# A helical minibinder against a bacterial transglutaminase-like protein

The starting design is a 91-residue minibinder that rests its first helix against a bacterial protein of the transglutaminase-like superfamily.

Target sequence, possibly a single domain: MKMKNFVPDDEYVKSTRYCDLESKEIIEFCSNYKNLSALDTIEEIFNFVRDTIKYRFDYPWRYASETLKKKTGNCFNKANLQIALLRRCGIPAGYGVYLIKKEILKVLLPYDIFEMVNDPTIHVFAKVYINNRWISLDATVDKETYNTFYKKIGMWQRSNWDRKTHIQIEQEWVVEDQGLYSNIDLYLSQSPRFWTDKLIERANSFIEKNIISKMEG

Starting binder: MEELSKEERKKREELRLLMMISNDFVQNFPKILKEIKNSDPSEGRELKEMYLNIMSKIAKRIKELGVKLTKKEEENFKKLEEMIEELKKVI

Backbone model:
Amino acid sequence: MKMKNFVPDDEYVKSTRYCDLESKEIIEFCSNYKNLSALDTIEEIFNFVRDTIKYRFDYPWRYASETLKKKTGNCFNKANLQIALLRRCGIPAGYGVYLIKKEILKVLLPYDIFEMVNDPTIHVFAKVYINNRWISLDATVDKETYNTFYKKIGMWQRSNWDRKTHIQIEQEWVVEDQGLYSNIDLYLSQSPRFWTDKLIERANSFIEKNIISKMEG
Amino acid sequence: MEELSKEERKKREELRLLMMISNDFVQNFPKILKEIKNSDPSEGRELKEMYLNIMSKIAKRIKELGVKLTKKEEENFKKLEEMIEELKKVI
């Protein structure tokens, strides 16, 4: 169930339907990393996905290439993109999955939408295999979202990656560690359908308005 | 027997995914029933058929994998099966 020192097989460097390594966008973007060391590549990808891809609600069934083009996504989208970029660069990567307390999302959502969220809820983040171990590199919350919603209440703390230790959600929010996955396409395609375009738009308008207000205030 | 083959690890991984999906349907089942009931009759029937198809395929695949379930997984799977049967009764 828990993966402490699992040595990856080839499934952790392969494309899947949603982790679309062979897309034009992924191939072109990864050319930026071709002359970097593995550790430099991992760090550059982590920083890019964390802070350039802005946290927004979205459908889970997004191709990594779509998320790259949109420059926005939720934890599923951002983890999937991070893993696609890592795998394209030959670095084994997989999906870490937690069940987490939904309260951590309360500040991001209008109350009626927050009530719809399952408790506990699924949280997905990237894990990378380097130096003979799996390291969590959770790139979910961008700097703007952190500064607007989480900094003042002391949640989802940010740090620079030290190339050695995990970057992960505070463990007090974790209800259960669901383990490491090479492929989550089935979950992405078959998860419940209660999100709609209008609900996503409302949730993201809420985020955007609060970011604008924070900047003006 | 001491180490799992790649094939066995993949089966266990798929089972964990199926269980995650199953749990999501179980948690959302009241909302699913409400959506069906509040829709007009033809739309409600289409939603019912769609959800039955998805949930039944998930349940069938869990059985087909032949992997031993933990106690918690058995409880969750039983709930999914109960909800499939309840959904069949919705008019």
């Amino acid at each position: 169930m828990k993966m402490k020192n699992f040595v990856p097989d080839d499934e952790y460097v392969k494309s899947t339907r949603y982790c679309d390594l062979e897309s034009k966008e992924i191939i072109e973007f990864c050319s930026n990393y071709k002359n970097l060391s593995a550790l430099d590549t991992i760090e550059e990808i982590f920083n890019f996905v964390r802070d350039t891809i802005k946290y927004r609600f979205d459908y889970p069934w997004r191709y990594a290439s779509e998320t790259l083009k949109k420059k926005t996504g939720n934890c599923f989208n951002k983890a999937n993109l991070q893993i696609a970029l890592l795998r394209r660069c030959g670095i084994p990567a997989g999906y870490g999955v937690y069940l987490i307390k939904k309260e951590i999302l309360k500040v991001l959502l209008p109350y009626d939408i927050f009530e719809m969220v399952n408790d506990p809820t699924i949280h997905v983040f990237a894990k990378v295999y380097i130096n003979n171990r799996w390291i969590s590199l959770d790139a979910t919350v961008d700097k703007e979202t952190y500064n607007t919603f989480y900094k003042k209440i002391g949640m989802w703390q940010r740090s620079n990656w030290d190339r050695k230790t995990h970057i992960q959600i505070e463990q007090e929010w974790v209800v259960e560690d669901q383990g490491l996955y090479s492929n989550i396409d089935l979950y992405l395609s078959q998860s419940p359908r209660f999100w709609t375009d209008k609900l996503i738009e409302r949730a993201n308008s809420f985020i955007e308005k609060n970011i604008i207000s924070k900047m003006e205030g | 027997m001491e180490e799992l083959s790649k094939e066995e690890r993949k089966k266990r991984e798929e089972l964990r995914l199926l269980m995650m999906i199953s749990n999501d349907f179980v948690q959302n089942f009241p909302k699913i029933l409400k959506e069906i009931k509040n829709s007009d009759p033809s739309e409600g029937r289409e939603l019912k058929e769609m959800y039955l198809n998805i949930m039944s395929k998930i349940a069938k695949r869990i059985k087909e994998l032949g992997v031993k379930l933990t106690k918690k997984e058995e409880e969750n799977f039983k709930k999914l099966e109960e909800m499939i049967e309840e959904l069949k009764k919705v008019i």

Nothing here has been assayed: every structure and every effect on binding is a model's prediction.

Early in helix 1, binder K6, R9 and K10 form salt bridges with an acidic patch, target D9, D10 and E11. In the middle, binder L17, L18, M20 and I21 cover a hydrophobic surface that includes target Y181, I184, L186 and Y187. Farther along, binder D24, Q27, N28 and K31 meet the target loops around N118 and P192. Each candidate is built on the best design so far, called the parent, and compared with it.

## R16Q and L17F

Binder R16 hydrogen-bonds to target Y181 and the L180 backbone, while binder L17 nestles among target Y181, I184 and Y187. In this candidate, predicted binding is far weaker than in the parent, and no reliable pose emerges. Phenylalanine may be too bulky for the leucine's site, though its effect cannot be separated from that of R16Q. Both changes are dropped.

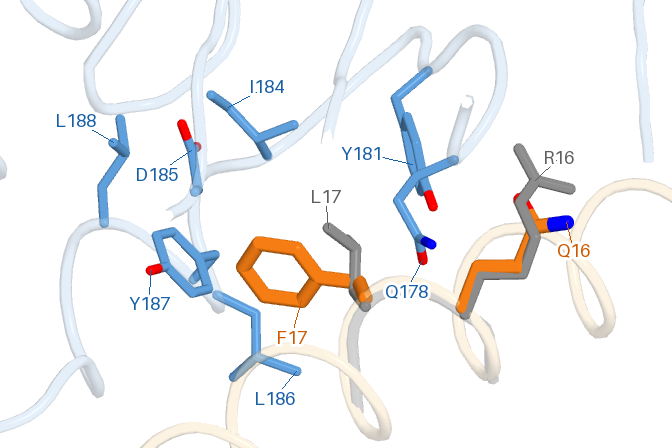
R16Q and L17F laid onto the parent's pose near target Y181, I184 and Y187, with old side chains gray, new ones orange and target residues blue. Here and below, any dashes link polar atoms that lie close in one sampled model; a bond that most other predictions lack is treated as absent in the text.

## R9H and E13K

Binder R9 touches target F6 and pairs with target D9; binder E13 hydrogen-bonds to target S182 and N183. Relative to the parent, this pair is expected to bind far worse, and the binder cannot be placed with confidence. A positive charge may suit that target loop poorly, but histidine could share the blame. The parent stays.

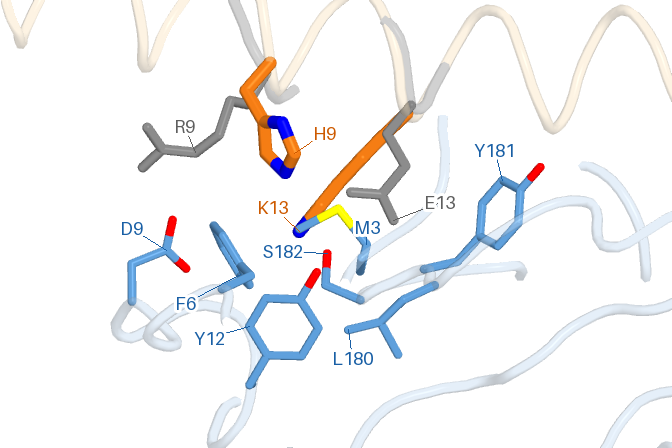
R9H and E13K laid onto the parent's pose near target F6, D9, Y181 and S182.

## L17I and D24N

Binder L17 contacts target Y181, I184 and Y187, and binder D24 hydrogen-bonds to the same Y187. Together, these changes leave predicted affinity about where it was. Isoleucine trades target Y187 for L186, while asparagine loses the hydrogen bond and touches only target P192. Position 17 apparently accepts another aliphatic residue of the same size. Neither change is kept.

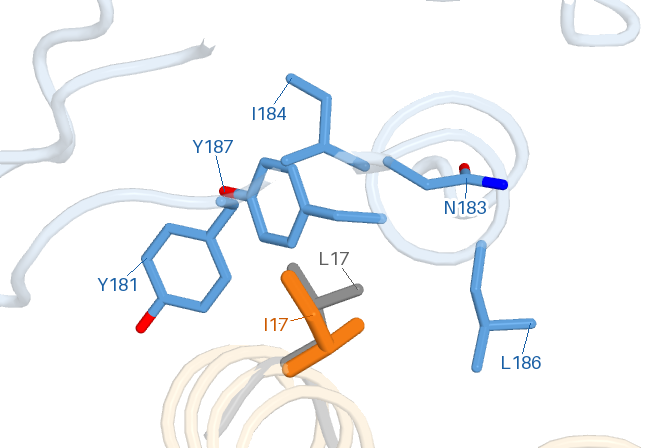
L17I among target Y181, I184, L186 and Y187.

## N28Q

Binder N28 lies against target P192. If N28Q is introduced, the predicted verdict is better binding. Glutamine keeps that contact and adds a hydrogen bond to target N118, probably because its extra methylene lets the amide reach farther. Binder D24 and Q27 also gain hydrogen bonds, to target N118 and the D119 backbone respectively, although binder E13 loses its bonds to the target backbone. This candidate becomes the parent.

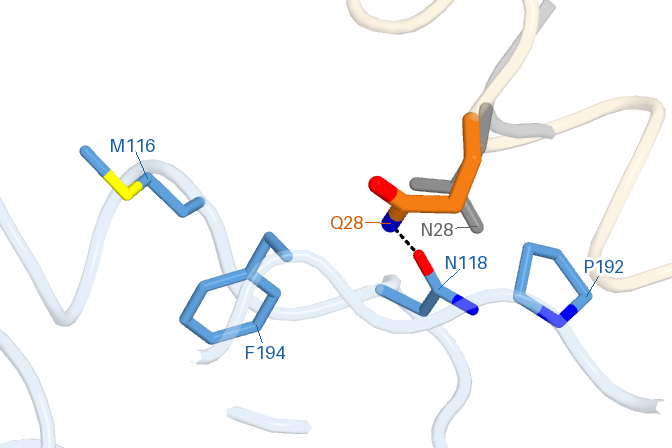
N28Q beside target M116, N118, P192 and F194.

## E13W and L18G

Binder E13 now hydrogen-bonds to target Y12 and touches Y181, while binder L18 covers target L186. The computed change in binding is a large decrease, with no dependable pose. Tryptophan may crowd the site, and glycine both removes a hydrophobic contact and tends to loosen a helix. Either could be responsible, and both are discarded.

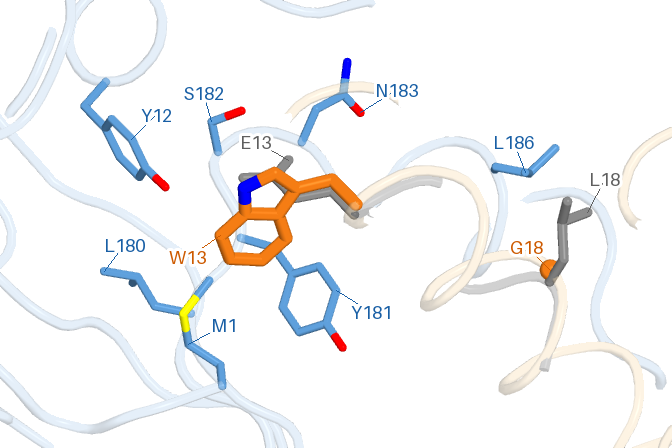
E13W and L18G laid onto the parent's pose near target Y12, Y181 and L186.

## I21Q

Binder I21 sits against target L186, Y187, Q190 and S191. I21Q appears roughly neutral for predicted binding. However, the binder docks differently, with glutamine hydrogen-bonding to the backbone of target L109 and Y111 and touching target P110, Y111 and F206. A similar outcome therefore does not show that the original site accepts a polar residue. The parent is retained.

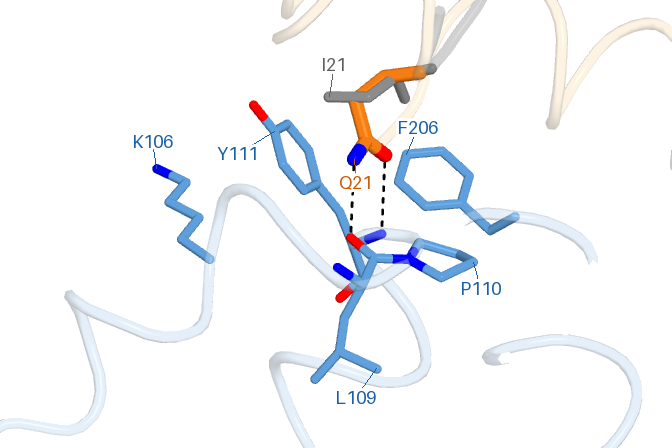
I21Q with the parent laid onto the new pose, near target L109, P110, Y111 and F206.

## K72R

Binder K72, on helix 3, forms a salt bridge with target E176. In the K72R candidate, modelled binding is about as strong as in the parent. Arginine makes the same bridge, suggesting that either positive side chain serves. Lysine stays.

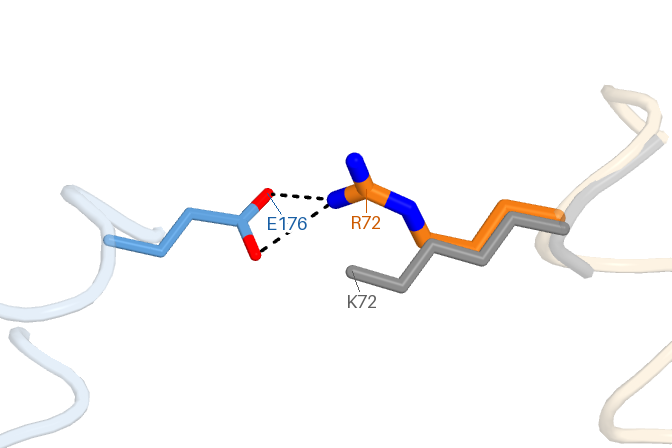
K72R opposite target E176.

## R9G and I21V

Binder R9 engages target F6 and D9, and binder I21 contacts target L186, Y187, Q190 and S191. Compared with the parent, this candidate is predicted to bind far worse, and its placement is uncertain. Both replacements are smaller and less inclined to form a helix, so they may cost packing and helix stability. Their separate effects are unknown, and neither is kept.

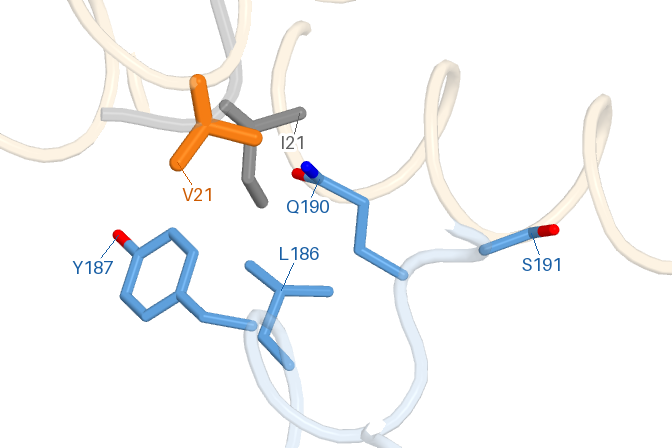
I21V near target L186, Y187, Q190 and S191.

## K6L

Binder K6 forms salt bridges with target D10 and E11, though it also lies near the positive target K14. This change sharply lowers predicted affinity and leaves no trustworthy pose. Leucine cannot pair with carboxylates, so the likely reason is lost attraction to the acidic patch, outweighing any relief from repulsion. The parent keeps K6.

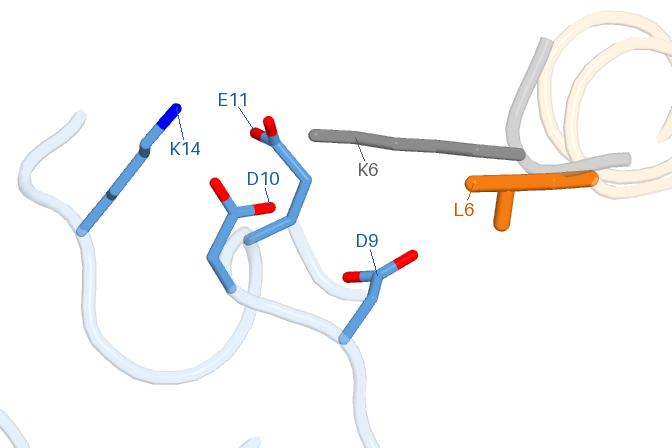
K6L laid onto the parent's pose near target D9, D10, E11 and K14.

## R16G and I54T

Binder R16 hydrogen-bonds to target Y181 and the L180 backbone; binder I54, on helix 2, only grazes target Q190. If both changes are made, the model's verdict is an improvement in binding. Glycine scarcely reaches target Y181, and threonine remains at the edge of target Q190. Meanwhile, binder E13 regains packing and a backbone hydrogen bond with target S182.

Removing the arginine may let the helix settle against that loop, but the contacts do not fully explain the gain, and neither change is tested alone. Both are carried into the new parent.

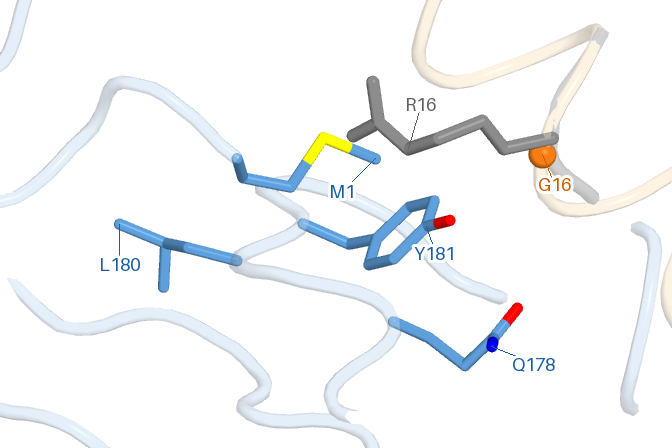
R16G near target Q178, L180 and Y181.

## K78R and I91L

Neither binder K78, on helix 3, nor the terminal I91 makes lasting contact with the target. The predicted change in binding is essentially nil. The replacements also stay clear of the interface, which probably explains why these conservative swaps matter so little. The parent stands.

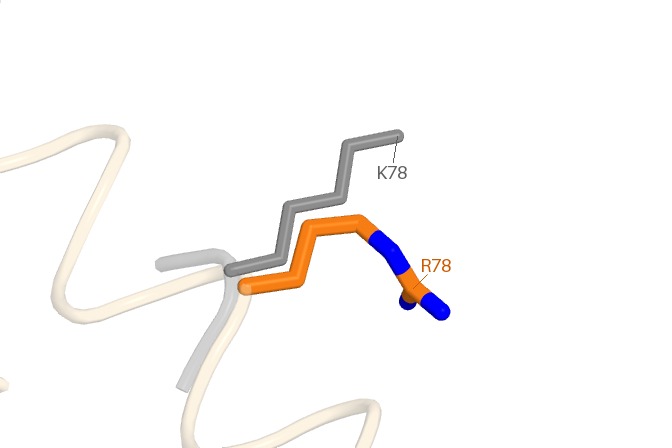
K78R, with no target residue near enough to draw.

## K10R and D24P

Binder K10 pairs with target E11, and binder D24 now hydrogen-bonds to target N118, Y187 and S191. The pair appears detrimental to predicted binding. Arginine holds no steady contact, while proline touches target P192 and F194 but makes none of the aspartate's hydrogen bonds. Proline may also distort the helix, although the lost salt bridge could contribute. Both changes are dropped.

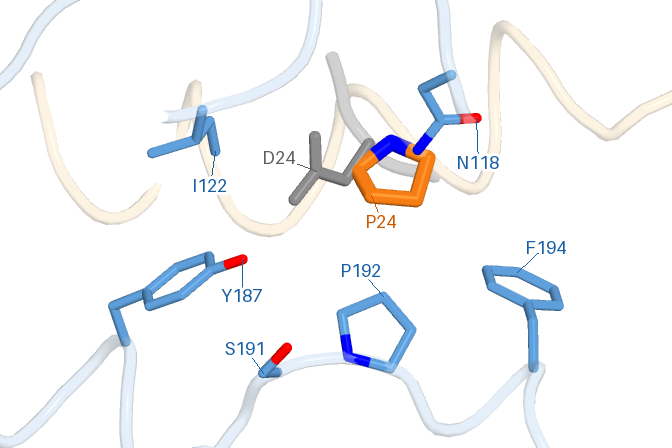
D24P among target N118, Y187, S191, P192 and F194.

## F25A

Binder F25 leans on target P192. In the F25A candidate, the computed hold on the target roughly matches the parent's. Alanine loses the contact and binder D24 loses its bond to target S191, but binder Q28 gains one to the target M116 backbone. The ring seems dispensable, perhaps because its neighbours adjust. The change is not adopted.

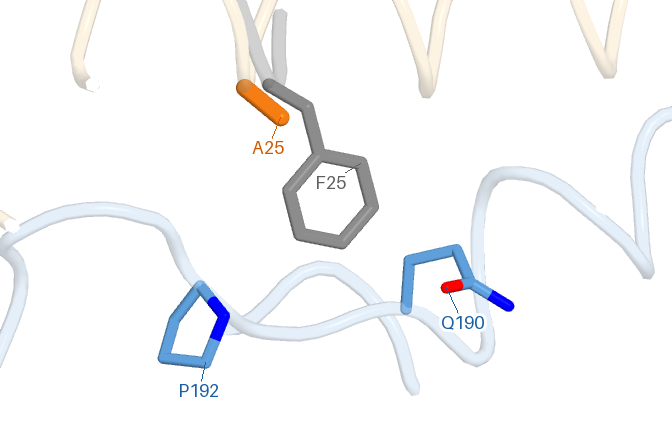
F25A beside target Q190 and P192.

## G16D

Binder G16 only brushes target Y181. Relative to the parent, G16D is expected to bind far worse, and no convincing pose is found. A short, charged side chain may be costly to shield from water beside the tyrosine, whereas the original arginine is long enough to find hydrogen-bond partners. Glycine stays.

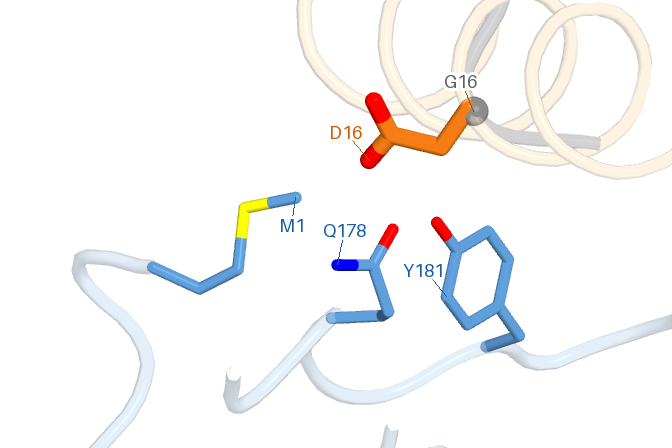
G16D laid onto the parent's pose near target M1, Q178 and Y181.

## E13N and Q27W

Binder E13 hydrogen-bonds to target Y12 and S182, and binder Q27 to the backbone of target D119 and P120. These changes keep predicted affinity about level. Asparagine retains only contact with target Y181, and binder K6 loses its bridge to target E11. Tryptophan spreads over target V117, N118 and D119 and hydrogen-bonds to N118. Gains at one end of the helix may offset losses at the other. The parent is unchanged.

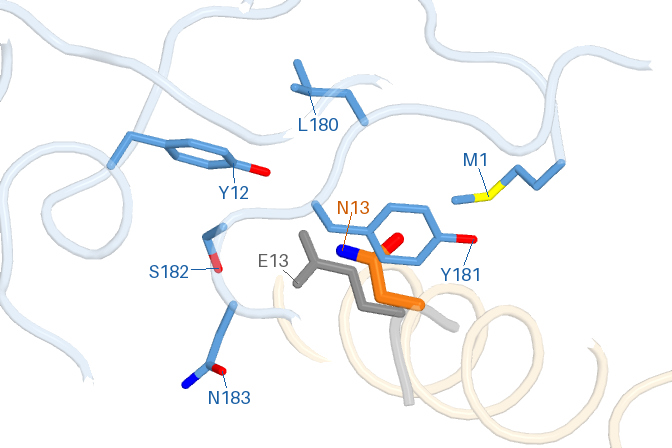
E13N near target Y12, Y181 and S182.

## F25Y

The ring of binder F25 contacts target P192. If tyrosine takes its place, the forecast is little or no change in binding. It keeps that contact, touches target S191 and hydrogen-bonds to the target Q190 backbone, while binder D24 loses its bond to S191. One hydrogen bond may simply replace another. Phenylalanine is retained.

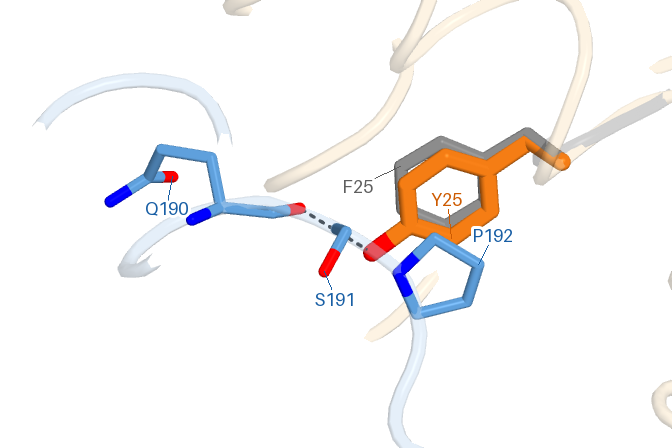
F25Y beside target Q190, S191 and P192.

## R9V and E13L

Binder R9 contacts target F6 and D9, while binder E13 hydrogen-bonds to target Y12 and S182. In the model, the pair appears inconsequential for binding. Valine makes no persistent contact, and binder K6 loses its bridge to target D10. Leucine rests against target M1 and Y181, and binder I58 meets target Q190. New packing may compensate for the lost polar contacts. Neither change is carried forward.

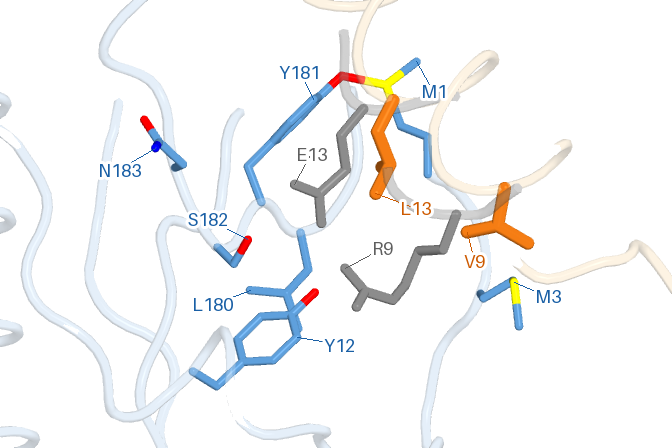
R9V and E13L near target M1, Y12, Y181 and S182.

## The resulting design

The best design carries R16G, N28Q and I54T. It is predicted to bind far better than the start, with a confidently modelled interface.

Final sequence: MEELSKEERKKREELGLLMMISNDFVQQFPKILKEIKNSDPSEGRELKEMYLNTMSKIAKRIKELGVKLTKKEEENFKKLEEMIEELKKVI

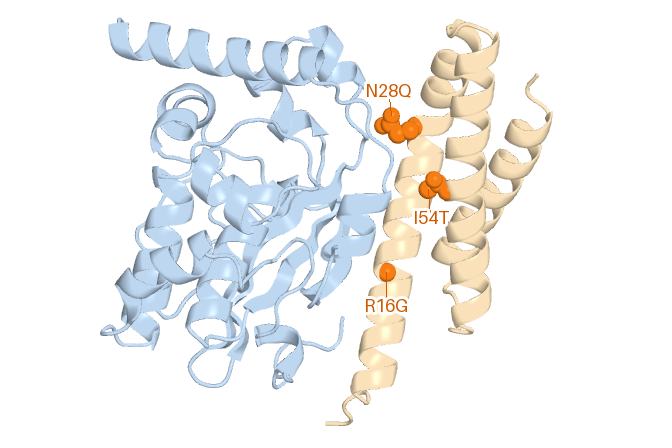
The whole final complex, with the target pale blue, the binder pale orange and the changes R16G, N28Q and I54T as orange spheres.

## What this target wants from a binder

The predictions favor one helix that matches successive patches of the target. The acidic patch calls for a positive residue at binder position 6, where leucine alone is very damaging. The salt bridge from binder R9 seems more negotiable, at least alongside E13L.

In the middle, the favored design places hydrophobic binder L17, L18, M20 and I21 over target Y181, I184, L186 and Y187. Glycine is favored at binder position 16 when paired with T54, and aspartate there should be avoided. Binder position 13 accepts glutamate and, in the combinations tried, asparagine or leucine.

Near target N118 and P192, the predictions favor polar side chains that reach their partners. Binder Q28 gives the only gain traced to a single change, with D24 and Q27 hydrogen-bonding nearby. The changes tried at binder positions 25, 72, 78 and 91 offer little.

Paired changes supply less certain warnings. On the binder, be wary of lysine or tryptophan at 13, phenylalanine at 17, glycine at 9 or 18, valine at 21 and proline at 24.